User: The target is a bacterial HicB family antitoxin from a type II toxin-antitoxin system.

Target sequence: MNREYTAVIKEIDDWWVGWIEEVPGVNCQEKTYEELKETLEITLKEALEFNRQDALTSAVSGYKEEKIAL

Starting nanobody, numbered sequentially along its chain: EVQLVESGGGLVQPGRSLTLSCAASGFTFSPAVMGWYRQAPGKQRELVAAIDVAGTYYADSVKGRFTISRDNAKNSIYLQMNSLRPEDTALYYCAKPGERSVVSGNPSYYDYWGQGTQVTVSS

Computed backbone of the complex, before any changes:
Amino acid sequence: MNREYTAVIKEIDDWWVGWIEEVPGVNCQEKTYEELKETLEITLKEALEFNRQDALTSAVSGYKEEKIAL
Amino acid sequence: EVQLVESGGGLVQPGRSLTLSCAASGFTFSPAVMGWYRQAPGKQRELVAAIDVAGTYYADSVKGRFTISRDNAKNSIYLQMNSLRPEDTALYYCAKPGERSVVSGNPSYYDYWGQGTQVTVSS
Repeated sequence: MNREYTAVIKEIDDWWVGWIEEVPGVNCQEKTYEELKETLEITLKEALEFNRQDALTSAVSGYKEEKIAL
Repeated sequence: EVQLVESGGGLVQPGRSLTLSCAASGFTFSPAVMGWYRQAPGKQRELVAAIDVAGTYYADSVKGRFTISRDNAKNSIYLQMNSLRPEDTALYYCAKPGERSVVSGNPSYYDYWGQGTQVTVSS
């Protein structure tokens, strides 16, 4: 199951800036709104994979992964 | 050109405090993400704190002890480090990501780094 995420978007000093409510640490900026939406999608995917790898590194060994449906 | 200049490092006793500063230039500061990273000898660089327009982010090891802040009028960020411990000993870097995006805990998004300021916590 894929989860939907919520972007917050605003214009600051001639930049379109966005972040993800549910995923701290994702921040994007572009000169246009349409570019920002594209960059947010790509960056969010990268952040989710980075967070997964970081969690597994912290677990080291002897772990398992299981999905939890909401 | 992007320039990041750290200052404020030094030798301090455990339990004491330091404030690091980073003066930035060469880019539009107010919307930018900025961060503090540190590197102890023989270790990988690790995120300490980051600040963006949405808020602040901290490594678990420093939460409650360190505070990142920014002053857009001075194009600067700061790291207030309280209750310092020997394991906080490291070279502290100010960092700025590339133009378009960042995942704050991932150093590969950071294209610009200062020279670092050394913090040494020991008796």

All structures and effects on binding here are computed predictions, not laboratory measurements.

What does D52N/R100G/V103P do to the nanobody?

Advisor: It ranks worse than the starting design, our baseline. Originally, binder Asp52 rests on target Asn27, Val103 on target Ala47, and Arg100 forms a salt bridge with target Glu30. The mutant has no reliable pose, so no single mutation can be blamed.

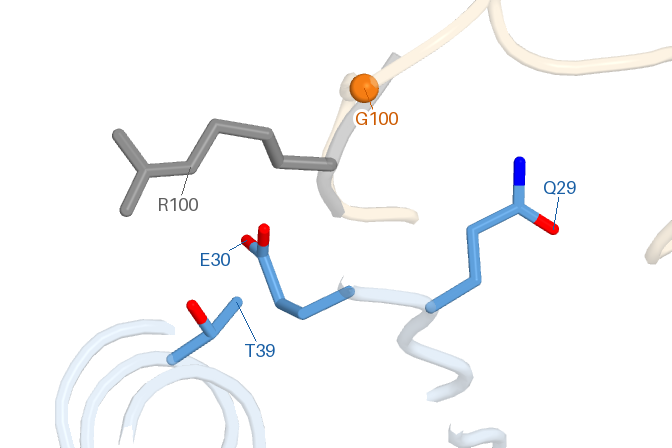
R100G near target Gln29 and Glu30, with the old side chain gray, the new one orange and target residues blue. Each close-up shows one of several predicted models, with close polar atoms joined by dashes; the description keeps to bonds found in a majority of the models.

User: What about Y109N?

Advisor: Predicted binding is essentially unchanged. Binder Tyr109 hydrogen-bonds to target Glu46, whereas the shorter asparagine finds no lasting partner. Contacts around target Gln29 also rearrange, and the tyrosine's bond appears dispensable here.

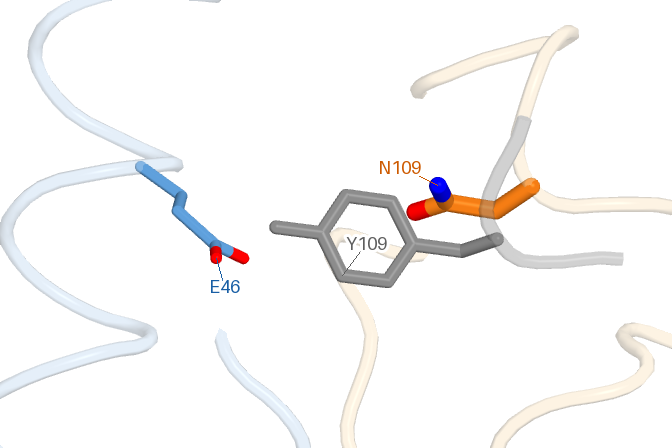
Y109N beside target Glu46.

User: And P31M, in CDR1?

Advisor: It ranks level with the baseline. Binder Pro31 lies against target Ile12; methionine instead reaches target Asp13 and Trp15, and its backbone bonds to Gln29. The pose shifts and binder Val33 and Asp52 leave target Asn27, perhaps offsetting the new contacts.

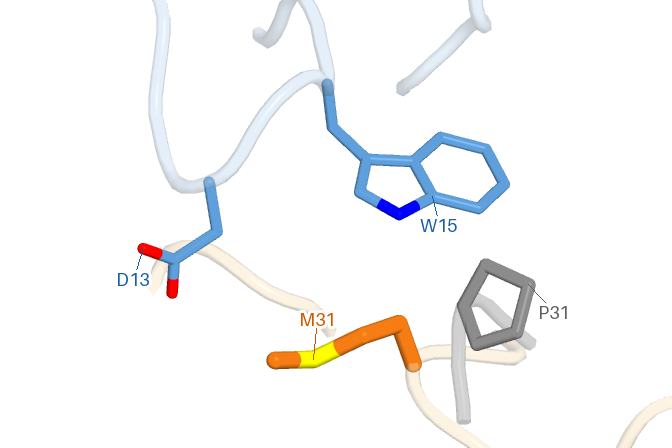
P31M near target Asp13 and Trp15, with the old binder laid onto the new pose.

User: What does V103P do alone?

Advisor: The modelled interaction holds steady. This CDR3 position trades packing against target Ala47 for Gly25. Proline by itself therefore does not account for the first mutant's loss.

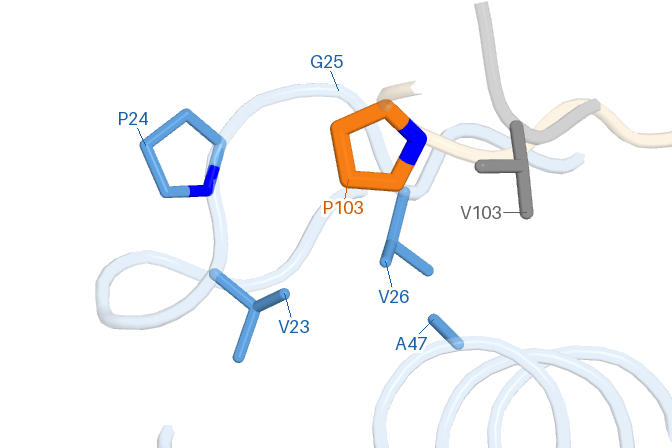
V103P near target Gly25 and Ala47, with the old binder laid onto the new pose.

User: How does T28V/D52H/V103T fare?

Advisor: It is predicted to impair binding. Binder Thr28 only grazes target Asp13 and Trp15, while the other positions supply the packing on target Asn27 and Ala47. Threonine adds polarity beside that alanine, but without a dependable pose the cause stays open.

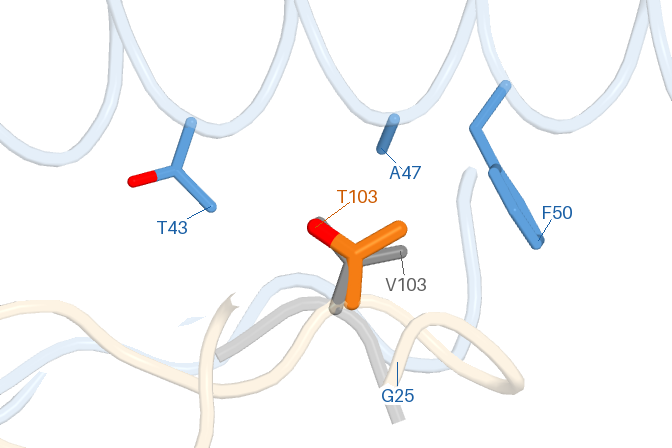
V103T near target Ala47 and Phe50.

User: What happens with V53T/R100L/G105M?

Advisor: The modelled interaction gets weaker. In the baseline, binder Val53 sits against target Ile12 and Trp19, and Gly105 skims target Phe50. Threonine may suit the hydrophobic patch poorly, and leucine cannot keep arginine's salt bridge, but the mutant's placement is too uncertain to tell.

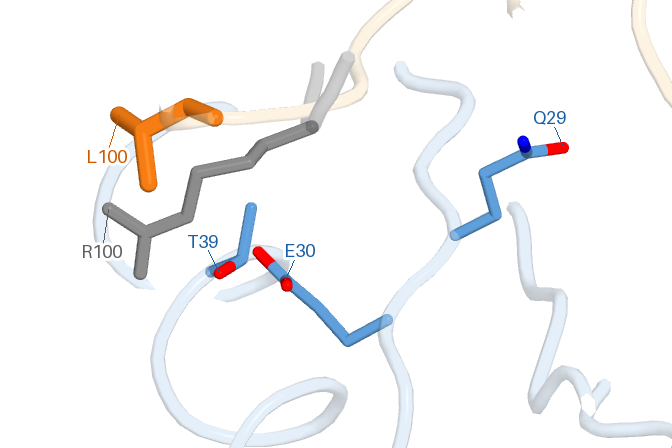
R100L near target Gln29 and Glu30.

User: And S30A/E99M/R100L?

Advisor: This is a predicted loss. Binder Ser30 normally hydrogen-bonds to target Asp13, and Glu99 and Arg100 make backbone hydrogen bonds with target Gln29. All the replacements are nonpolar, and no trustworthy pose emerges to separate their effects.

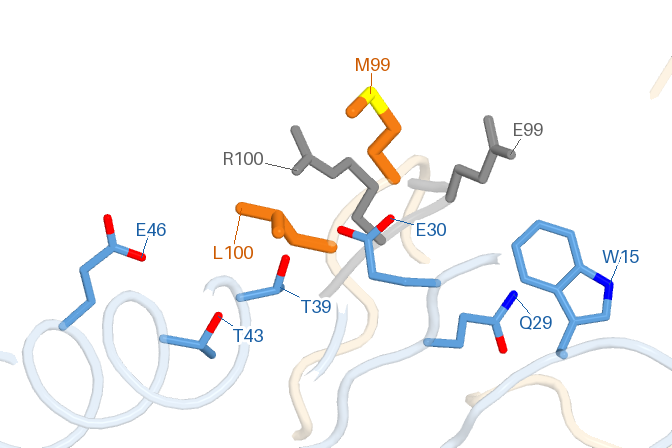
R100L and E99M near target Gln29 and Glu30, with the mutant laid onto the baseline pose.

User: What does S104T do?

Advisor: It ranks about the same. Binder Ser104 hydrogen-bonds to the backbone of target Gly25, which threonine only brushes, and binder Ser101 loses its hold on target Cys28 and Thr43. The contacts do not explain why this is tolerated.

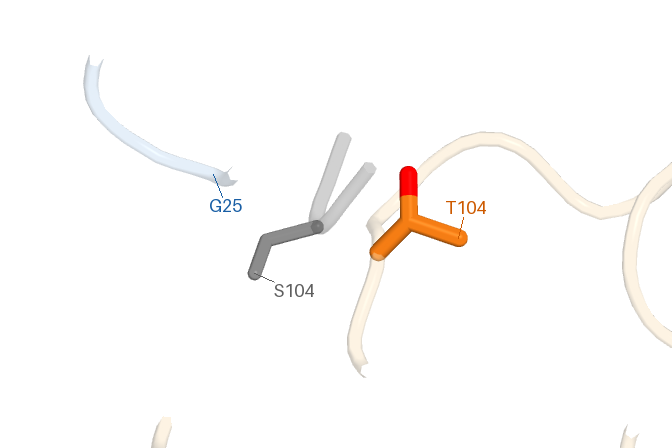
S104T beside target Gly25.

User: How about T28N/R100N/V102L?

Advisor: It is predicted to destabilize the complex. Binder Arg100 and Val102 pair backbone to backbone with target strand residues Gln29 and Asn27. New side chains might disturb that pairing, though the mutant cannot be placed reliably.

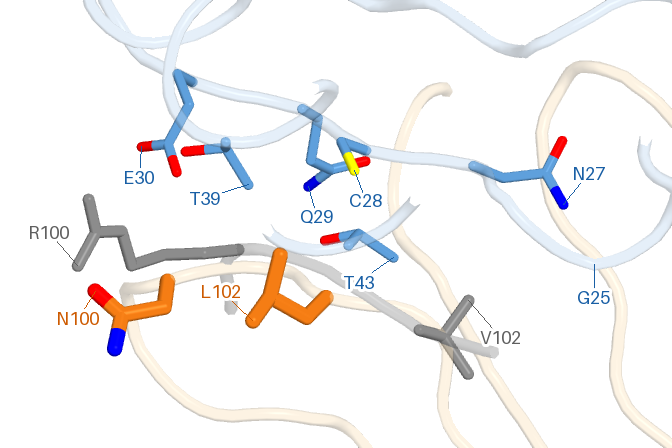
V102L and R100N near target Asn27, Gln29 and Glu30.

User: And A32P/D52I/S104T?

Advisor: It ranks worse, with no settled pose. Binder Ala32 lightly touches target Gln29, and Asp52 meets target Asn27. Since S104T alone is neutral, suspicion falls on proline's backbone constraint, the branched isoleucine or the combination.

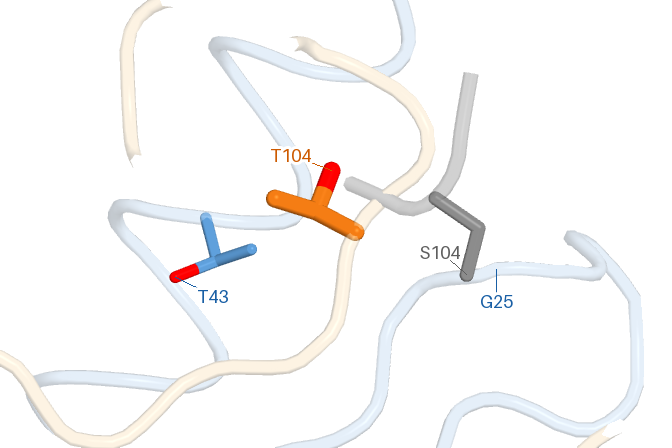
S104T near target Gly25 and Thr43.

User: What comes of P31T/V53I/Y109Q?

Advisor: The modelled interaction gets stronger, making this the baseline. Binder Thr31 keeps the contact with target Ile12 and adds hydrogen bonds to Gln29. The larger binder Ile53 reaches target Val17 as well as Ile12 and Trp19, while Gln109 gives up the bond to target Glu46. Binder Arg100 also moves its packing from target Glu30 to Trp15. Fuller hydrophobic packing and the new bonds plausibly help, but no mutation is isolated.

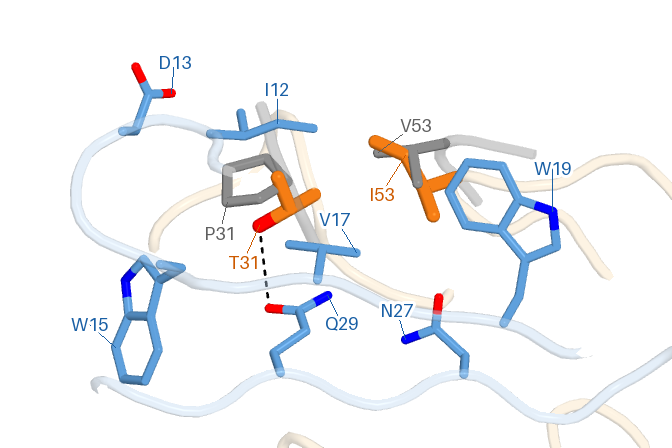
P31T and V53I near target Ile12, Val17, Trp19 and Gln29.

User: What about S104I/G105Q/Q109Y?

Advisor: It is a predicted gain, and all three carry forward. Binder Ile104 retains the backbone pairing with target Gly25 without needing serine's hydroxyl. Where glycine offers no side chain, binder Gln105 lies against target Phe50 and hydrogen-bonds to Asn51. The restored Tyr109 regains target Glu46. Their individual shares are unknown.

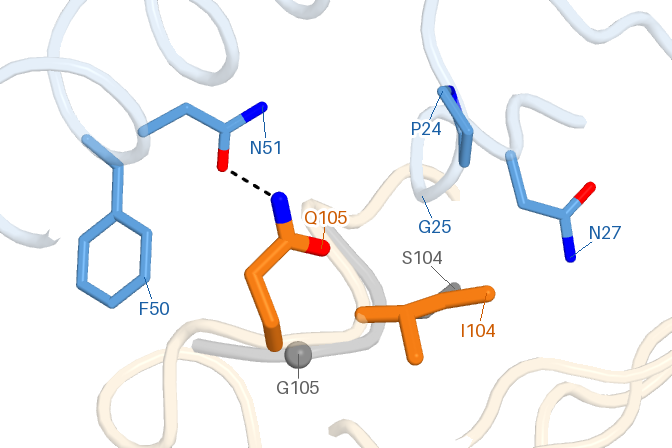
S104I and G105Q near target Gly25, Phe50 and Asn51.

User: What does R100L do alone?

Advisor: It is predicted to improve binding and joins the baseline. Like arginine in this background, leucine contacts target Trp15 and Gln29, and its nonpolar side chain may suit the tryptophan better. The backbone bond to Gln29 goes, but binder Ile53, Ser101 and Pro107 gain contacts with target Trp15, Glu30 and Phe50, respectively. Earlier losses involving R100L may reflect its companion mutations or the different background.

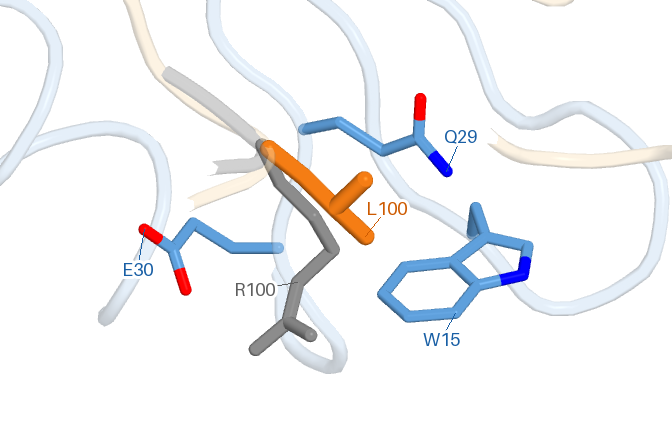
R100L near target Trp15, Gln29 and Glu30.

User: How does Y57W/L100Y/Q105T fare?

Advisor: It ranks worse than the baseline. Binder Trp57 loses tyrosine's packing on target Pro24, and Thr105 seems too short to engage target Phe50 and Asn51 properly. Binder Tyr100 still meets target Trp15 and Gln29, but Ile53 no longer does. Any of these could contribute.

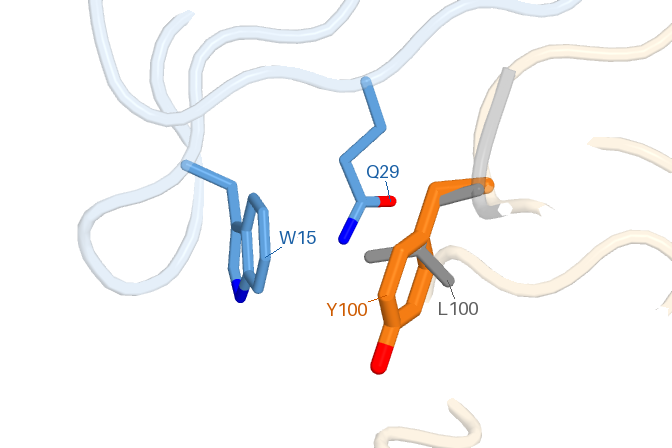
L100Y beside target Trp15 and Gln29.

User: And S101M?

Advisor: Predicted binding weakens. Binder Ser101 hydrogen-bonds to target Glu30 and the backbone of Gln29. Methionine instead reaches the target helix at Thr39, Ile42 and Thr43, and that packing apparently fails to repay the lost polar bonds.

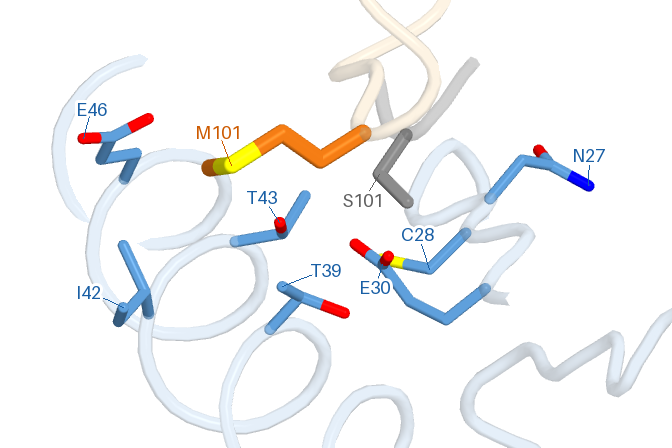
S101M near target Glu30, Thr39, Ile42 and Thr43.

User: What happens with T31W/V102Y/Q105S?

Advisor: The predicted loss is large. Binder Thr31 and Val102 bond to the target strand at Gln29 and Asn27, where big aromatic rings may not fit. Serine probably also lacks glutamine's reach to target Asn51. With no credible pose, these remain guesses.

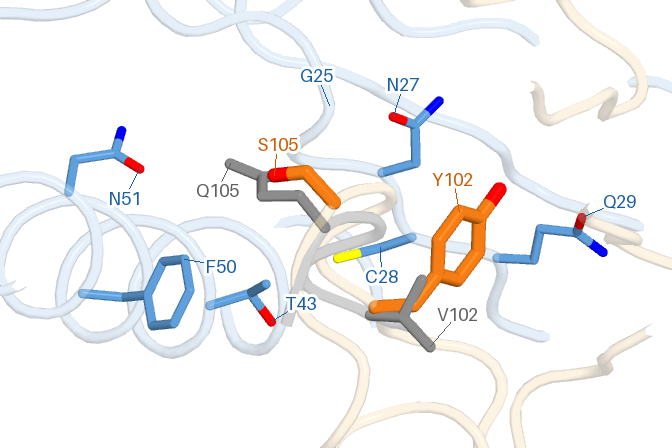
V102Y and Q105S near target Asn27, Phe50 and Asn51.

User: What about V33L/D52Y/S101D?

Advisor: It is predicted to stabilize the complex and becomes the baseline. Binder Tyr52 replaces aspartate's hydrogen bond to target Asn27 with packing, and Leu33 just reaches that same residue. Binder Asp101 keeps the bond to target Gln29's backbone and nestles against Cys28, Glu30 and Thr39, while binder Ala54 recovers contact with target Trp19. Aspartate's charge sits unfavorably near Glu30, so the gain may come despite it.

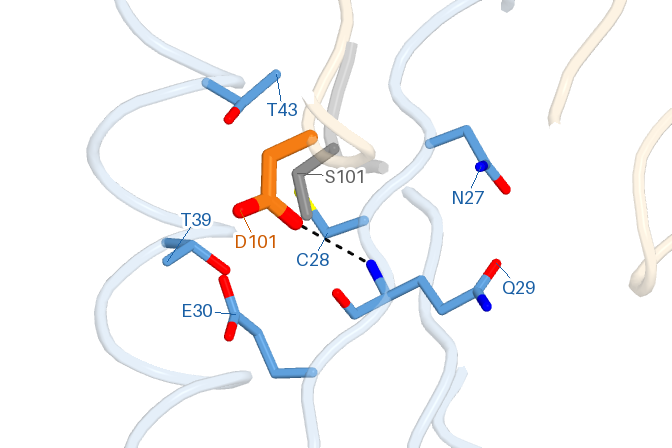
S101D near target Cys28, Gln29, Glu30 and Thr39.

User: Which design is best overall?

Advisor: The one carrying P31T/V33L/D52Y/V53I/R100L/S101D/S104I/G105Q, which ranks far better than the start and has a confidently predicted interface.

Its sequence: EVQLVESGGGLVQPGRSLTLSCAASGFTFSTALMGWYRQAPGKQRELVAAIYIAGTYYADSVKGRFTISRDNAKNSIYLQMNSLRPEDTALYYCAKPGELDVVIQNPSYYDYWGQGTQVTVSS

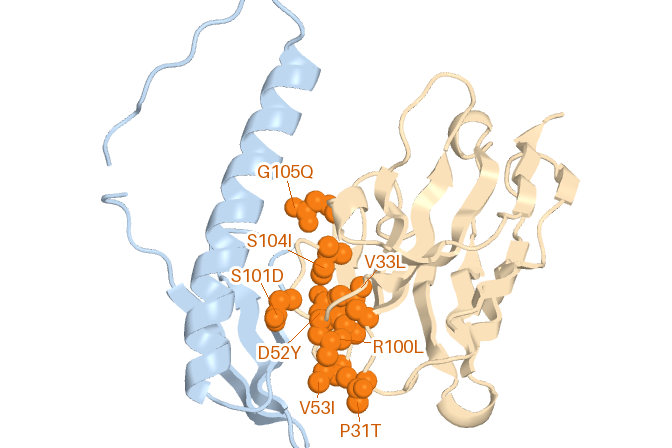
The whole final complex, with the target pale blue, the binder pale orange and side chains that differ from the start as orange spheres.

User: What does this target want from a binder?

Advisor: The predictions favor a CDR3 that follows the target's backbone, with binder Val102 and Ile104 pairing with target Asn27 and Gly25. They favor aliphatic side chains at binder positions 53 and 100, together covering target Ile12, Trp15 and Val17, and small polar residues at 31 and 101 that hydrogen-bond with target Gln29.

Around that core, binder Gln105 reaches target Phe50 and Asn51, while Tyr52 and Tyr57 cover target Asn27 and Pro24, though the evidence for these comes from combined mutations. Binder positions 103 and 109 look more tolerant.

The predictions argue against methionine at binder position 101 and, less certainly, against shortening Gln105 or putting bulky aromatics at 31 and 102 together.